Interviewer: The site on this adaptor protein from Eubacteriales sets greasy side chains and strand backbone among acidic residues. How does a binder cover such a surface without leaving polar groups stranded?

The target sequence is: MTIQPIGSASVALYITPADLKEHGLTPAGLTLERALAITQTAFHEAGITLEGSIEIEAYPDACGVLVFAHVRAPERAWFSFDELEPVVAAARDLPPPRPDAALLWWEDRWWLSLGAGEEQAIARLSEFGRCETARPHLEARLAEHGRPVWDQDALTALLSYFPV

The starting minibinder, 84 residues long, is: SIRVYVERVSDGIYELEVIPDDELNTVTVRMRDKDGNSLEVTIDVSSDAEVYVSVDDDNNVVITVDGDRFTVTLRPGGFRLLIN

In silico complex, binder last:
Amino acid sequence: MTIQPIGSASVALYITPADLKEHGLTPAGLTLERALAITQTAFHEAGITLEGSIEIEAYPDACGVLVFAHVRAPERAWFSFDELEPVVAAARDLPPPRPDAALLWWEDRWWLSLGAGEEQAIARLSEFGRCETARPHLEARLAEHGRPVWDQDALTALLSYFPV
Amino acid sequence: SIRVYVERVSDGIYELEVIPDDELNTVTVRMRDKDGNSLEVTIDVSSDAEVYVSVDDDNNVVITVDGDRFTVTLRPGGFRLLIN
Repeated sequence: MTIQPIGSASVALYITPADLKEHGLTPAGLTLERALAITQTAFHEAGITLEGSIEIEAYPDACGVLVFAHVRAPERAWFSFDELEPVVAAARDLPPPRPDAALLWWEDRWWLSLGAGEEQAIARLSEFGRCETARPHLEARLAEHGRPVWDQDALTALLSYFPV
Repeated sequence: SIRVYVERVSDGIYELEVIPDDELNTVTVRMRDKDGNSLEVTIDVSSDAEVYVSVDDDNNVVITVDGDRFTVTLRPGGFRLLIN
């Protein structure tokens, strides 16, 4: 199997019939879990951090399988909190204008998200809550199981309900 | 046992077949679009999995199972798979 990094978050793979056999795969019997495992190994060998969603394009032919894989960087940073009070404290610490944020409740924890580009706010929030952005599958689990409190402007909304 | 739910928002996928296997704990999804592009994928699932398969407005096949979401786009000579 040939692995070629083609960017900071992308790899190209060429998988031969011999490589498929070695991994216990056939073109007709490729499972999504095995495709993911091959791709994760390729990213690890290329030194690419898996954080976010994985996009795979595959082009089988008579001589092998050409695969392009890309890690989509997370668009949101996520923080979790045991109690609501630290979230309110964090909202007070951030100077106006406060970043757009969403607040959810799941598994007896409060979950706060904001745009991944809000670097200063993210750094400050790390002093109040646990950063969960790198946690695999988090966004999908929260989208399916979380109870949204506010989908936007959650920090401003919190401060309107919890005055100084 | 595995339970399967199928919903179509569009009709751009001609053949959509979802085959559970309770002995292997797998689900096989076969798909073919109007241009003849096709794919068969097999997913390992939990023994009591609820598998949701849908066709969205863009003719993507979306598979949700065990907290994972797989979005498949058929293309000439290949496919695109988004895993999140």

Designer: It begins by hydrogen bonding its strands 4 and 8 to the target's backbone. Every structure and binding effect here is a computed prediction, with nothing measured. Each candidate is compared with the baseline, the best design so far.

Interviewer: What do V41L and I83M do together?

Designer: Predicted binding is about the same. In strand 4, binder Leu41 meets target Leu32 as valine does. In strand 8, Met83 keeps isoleucine's contact with target Leu36 and backbone bond to Ile54, while adding side-chain contact with Ile54 and Ile56. The wider reach brings no clear benefit, so the start remains the baseline.

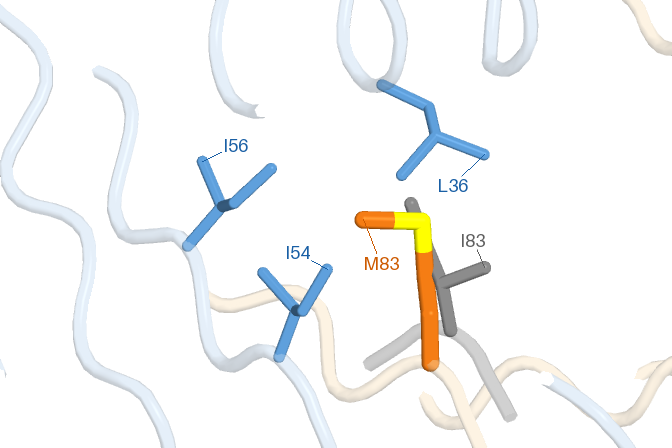
I83M is shown with the old side chain gray, the new one orange, and target Leu36, Ile54 and Ile56 blue. Here and below, any dashes link polar atoms that lie close in one sampled model; only those that persist from model to model count as bonds in the text.

Interviewer: What about L81H?

Designer: Predicted binding is far weaker. Binder Leu81, in strand 8, rests against target Leu32 and Ile56 and shares a backbone hydrogen bond with Ile56. With histidine, the binder cannot be placed reliably, so I can only infer that a polar ring suits this greasy patch poorly.

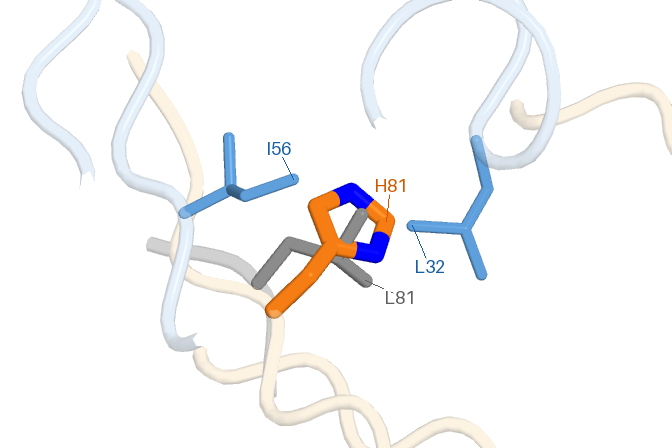
L81H appears beside target Leu32 and Ile56.

Interviewer: And D68T with N84S?

Designer: They leave predicted binding essentially level. Binder Asp68, in strand 7, only grazes target His137, whereas threonine lies against it and forms a hydrogen bond. At the binder's C-terminus, serine skims target Ser53 and His137 as asparagine does, and also brushes Ala140. Neither substitution is kept.

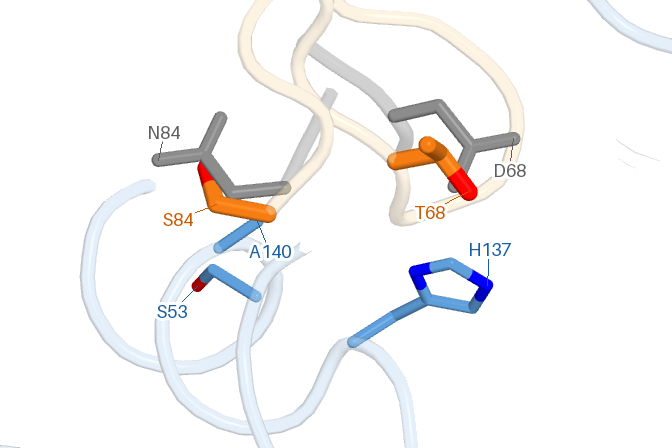
N84S and D68T are drawn with target Ser53, His137 and Ala140.

Interviewer: How does the candidate with T64H and G67K fare?

Designer: There is little change in predicted binding. Neither original residue holds a lasting contact. Binder His64, in strand 6, now reaches target Glu144, while Lys67, in a loop, meets target Arg141 and makes a backbone hydrogen bond. Extra contacts need not yield a net gain, and the baseline stays.

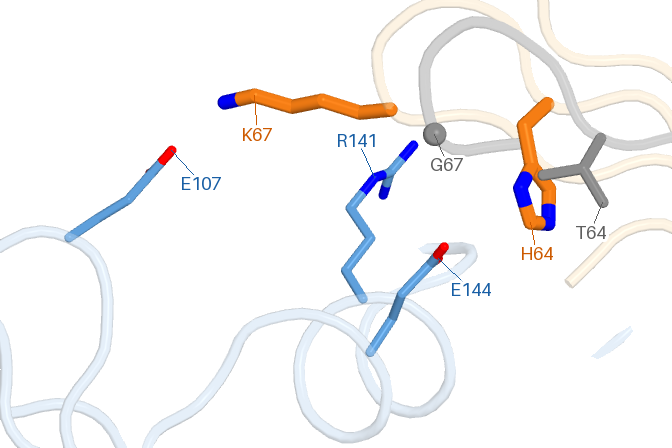
G67K and T64H are shown with target Glu107, Arg141 and Glu144.

Interviewer: What happens with I83W?

Designer: Predicted binding holds roughly steady. Binder Trp83 retains the target Leu36 contact and Ile54 backbone bond, spreads over Gln40, Ile54 and His137, and hydrogen bonds to His137. This position seems to tolerate larger hydrophobic residues without rewarding them, so isoleucine stays.

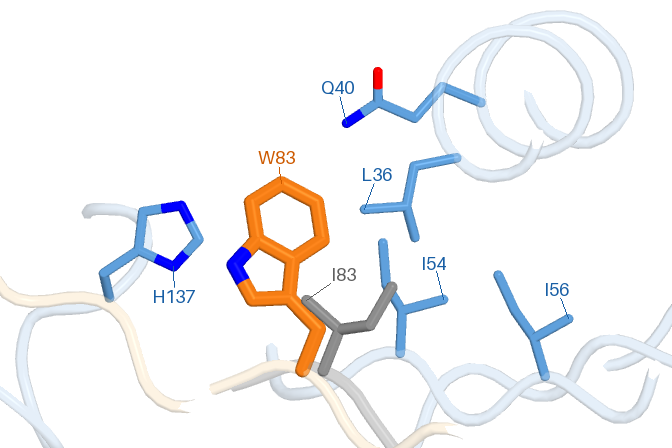
I83W sits among target Leu36, Gln40, Ile54, Ile56 and His137.

Interviewer: And G78P?

Designer: That makes predicted binding much weaker. Binder Gly78, in strand 8, lightly touches target Ala58, Tyr59 and Pro60. The proline variant yields no trustworthy bound arrangement. Proline restricts the backbone and lacks an amide hydrogen, so it may distort the strand that pairs with the target.

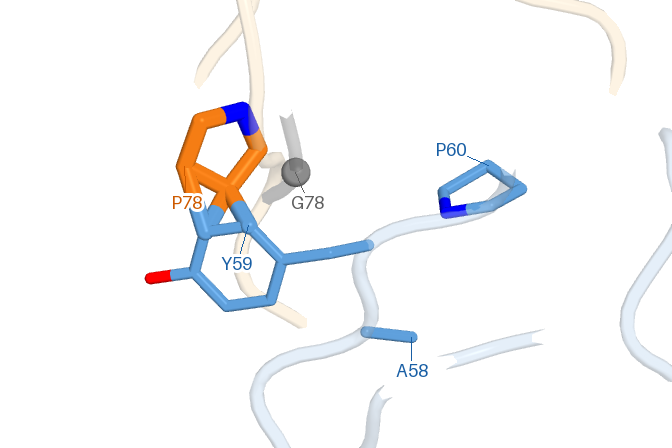
G78P is shown near target Ala58, Tyr59 and Pro60.

Interviewer: What does D68R do?

Designer: Predicted binding is stronger, and this becomes the baseline. Where aspartate hardly reaches target His137, binder Arg68 lies against both His137 and Glu33, forming a salt bridge with the latter. Binder Asp44 also gains hydrogen bonds to target Thr31 and Glu33. Since threonine reaches His137 without evident benefit, arginine's length and positive charge probably make the difference.

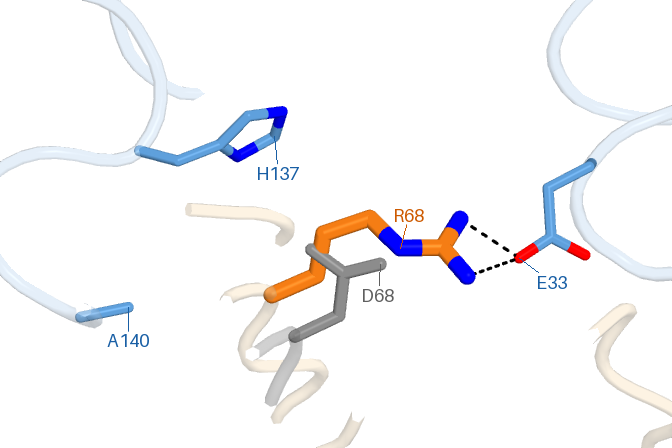
D68R appears with target Glu33, His137 and Ala140.

Interviewer: On that baseline, what about R80E?

Designer: Weaker binding is predicted. Binder Arg80, in strand 8, forms salt bridges with target Glu55 and Glu57. Glutamate loses both and puts a negative charge beside Glu57, making repulsion a likely contributor. Contacts along binder strand 4 shift too. Arginine stays.

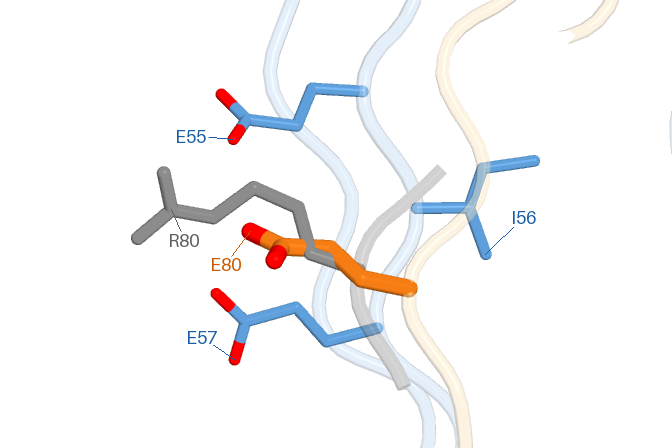
R80E is drawn beside target Glu55, Ile56 and Glu57.

Interviewer: How does D48G compare?

Designer: Predicted binding barely moves. This binder loop position has no persistent target contact as either aspartate or glycine, and the substitution is not carried forward.

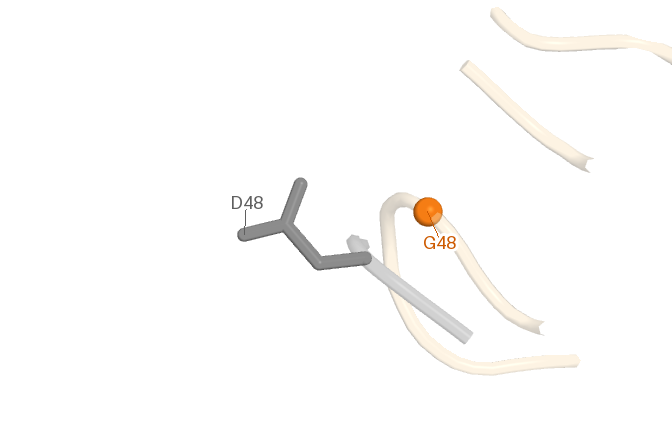
D48G is shown with no target residue close enough to draw.

Interviewer: And P76W?

Designer: The candidate is predicted to bind about as well as the baseline. Binder Pro76, in a loop, brushes target Tyr59, while tryptophan finds no stable partner despite its size. Proline remains.

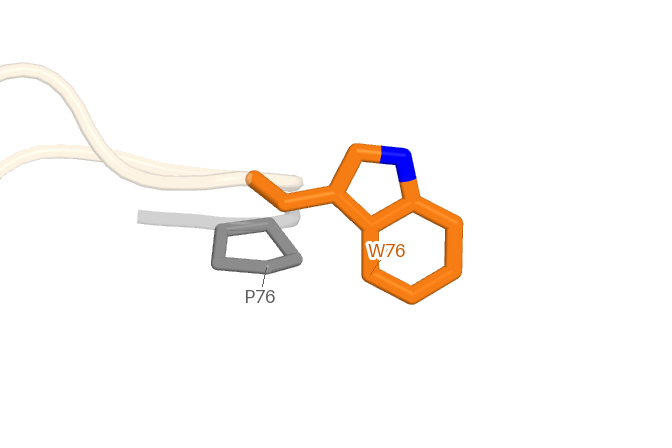
P76W appears without any target residue in drawing range.

Interviewer: What does N84S do on its own?

Designer: It leaves predicted binding much the same. In this baseline, binder Asn84 hydrogen bonds to target Ser53 and makes a backbone hydrogen bond with His137. Serine only skims those residues and Ala140, which suggests that these terminal bonds contribute little. The baseline is unchanged.

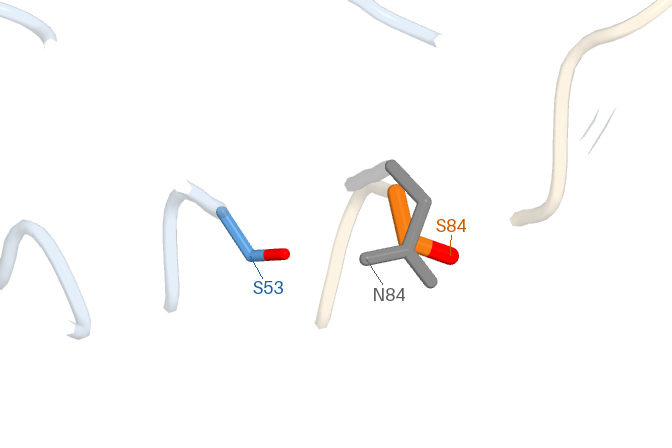
N84S is shown next to target Ser53.

Interviewer: What about S47D?

Designer: Predicted binding is similar. Neither serine nor aspartate at this binder loop position engages the target consistently, so the added charge presumably faces solvent. Serine stays.

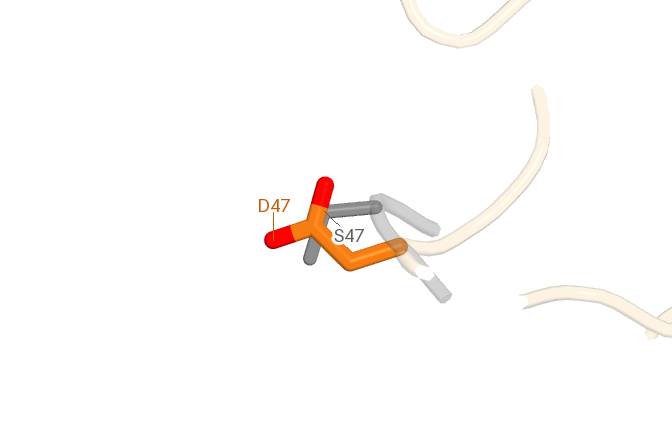
S47D is pictured with no target residue near enough to include.

Interviewer: How does L81S fare?

Designer: Predicted binding is weaker. Binder Ser81 preserves the backbone bond to target Ile56 but loses leucine's side-chain contacts with Leu32 and Ile56. Binder Ile43 also loses target Leu32, although binder Phe79 picks it up. Taken with histidine, this suggests that the position needs a nonpolar side chain as well as backbone pairing. Leucine is retained.

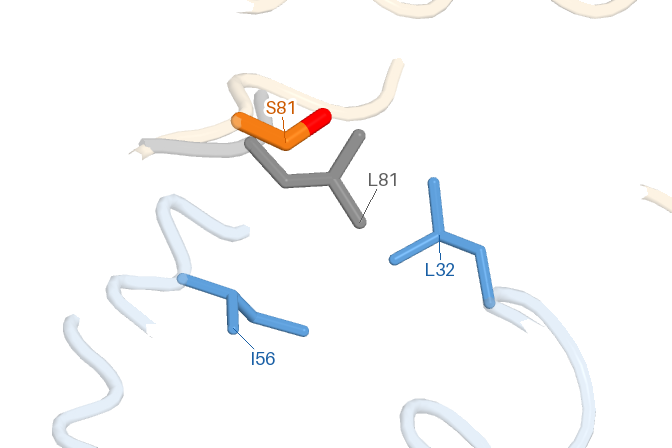
L81S appears alongside target Leu32 and Ile56.

Interviewer: And F70I?

Designer: Stronger binding is predicted, making this the baseline. In binder strand 7, both phenylalanine and isoleucine touch target Leu32. Elsewhere, binder Arg75 gains a salt bridge to target Glu57 and binder Asp44 settles against target Glu33, while binder Arg68 and Leu82 lose some contact. The smaller, branched side chain may fit more comfortably, but the contacts do not clearly explain the gain.

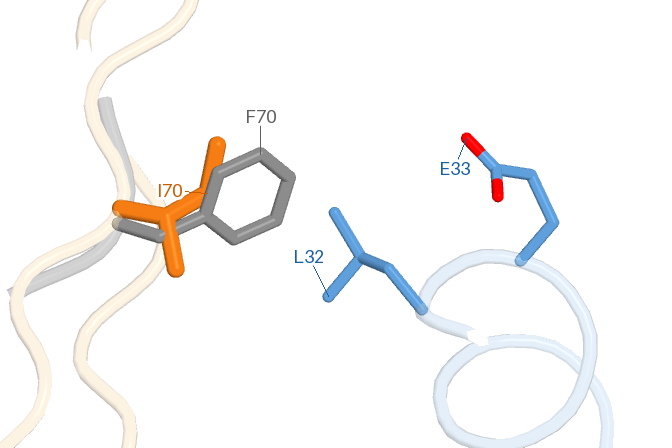
F70I is drawn with target Leu32 and Glu33.

Interviewer: What happens with V41I and R75I?

Designer: Together they make predicted binding stronger, and both are kept. In this baseline, binder Val41 touches target Leu30, and isoleucine reaches Leu32 as well. In strand 7, binder Ile75 trades arginine's salt bridge to target Glu57 and hydrogen bond to Tyr59 for nonpolar contact with Tyr59. Binder Arg80 now bridges to target Glu57 instead of Glu55. Better hydrophobic coverage is a plausible reason, but neither substitution can be credited alone.

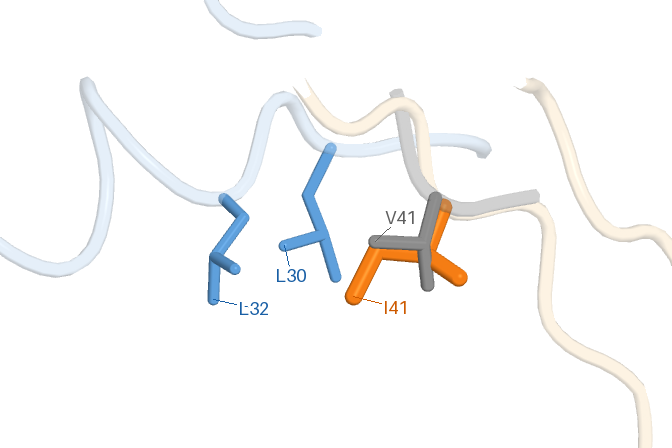
V41I is shown against target Leu30 and Leu32.

Interviewer: Which design is best overall?

Designer: The one carrying V41I, D68R, F70I and R75I. Its predicted binding is far stronger than the start's, and its interface is modelled with confidence.

Its sequence is: SIRVYVERVSDGIYELEVIPDDELNTVTVRMRDKDGNSLEITIDVSSDAEVYVSVDDDNNVVITVDGRRITVTLIPGGFRLLIN

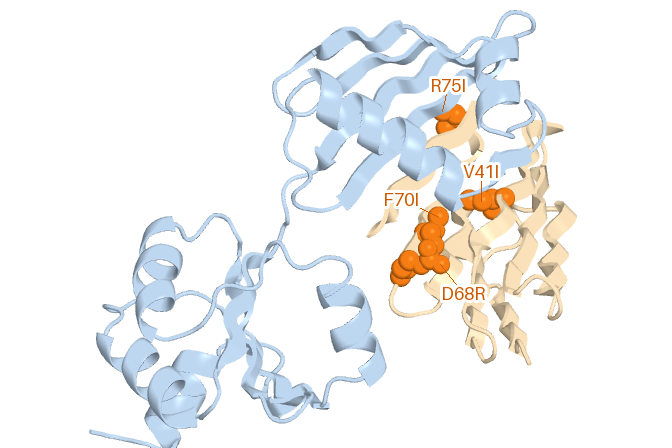
The whole final complex shows the target in pale blue and the binder in pale orange, with side chains that differ from the start as orange spheres.

Interviewer: So what does this target want from a binder?

Designer: The predictions favor backbone pairing along two stretches. Binder Glu40 and Thr42 pair with target Leu30 and Leu32, while binder Phe79, Leu81 and Ile83 pair with target Ala58, Ile56 and Ile54.

Around those bonds, they favor nonpolar side chains. Binder isoleucines at 41, 43, 70 and 83 gather on target Leu32, and another at 75 meets target Tyr59. Leucine is preferred at binder position 81, although only its backbone bond shows in the final model. Arginines at binder positions 68 and 80 complement target Glu33 and Glu57.

On the binder, the predictions argue against polar residues at 81, proline at 78 and negative charge at 80. Extra bulk at 83, and the substitutions tried in loops and at the C-terminus, make little predicted difference.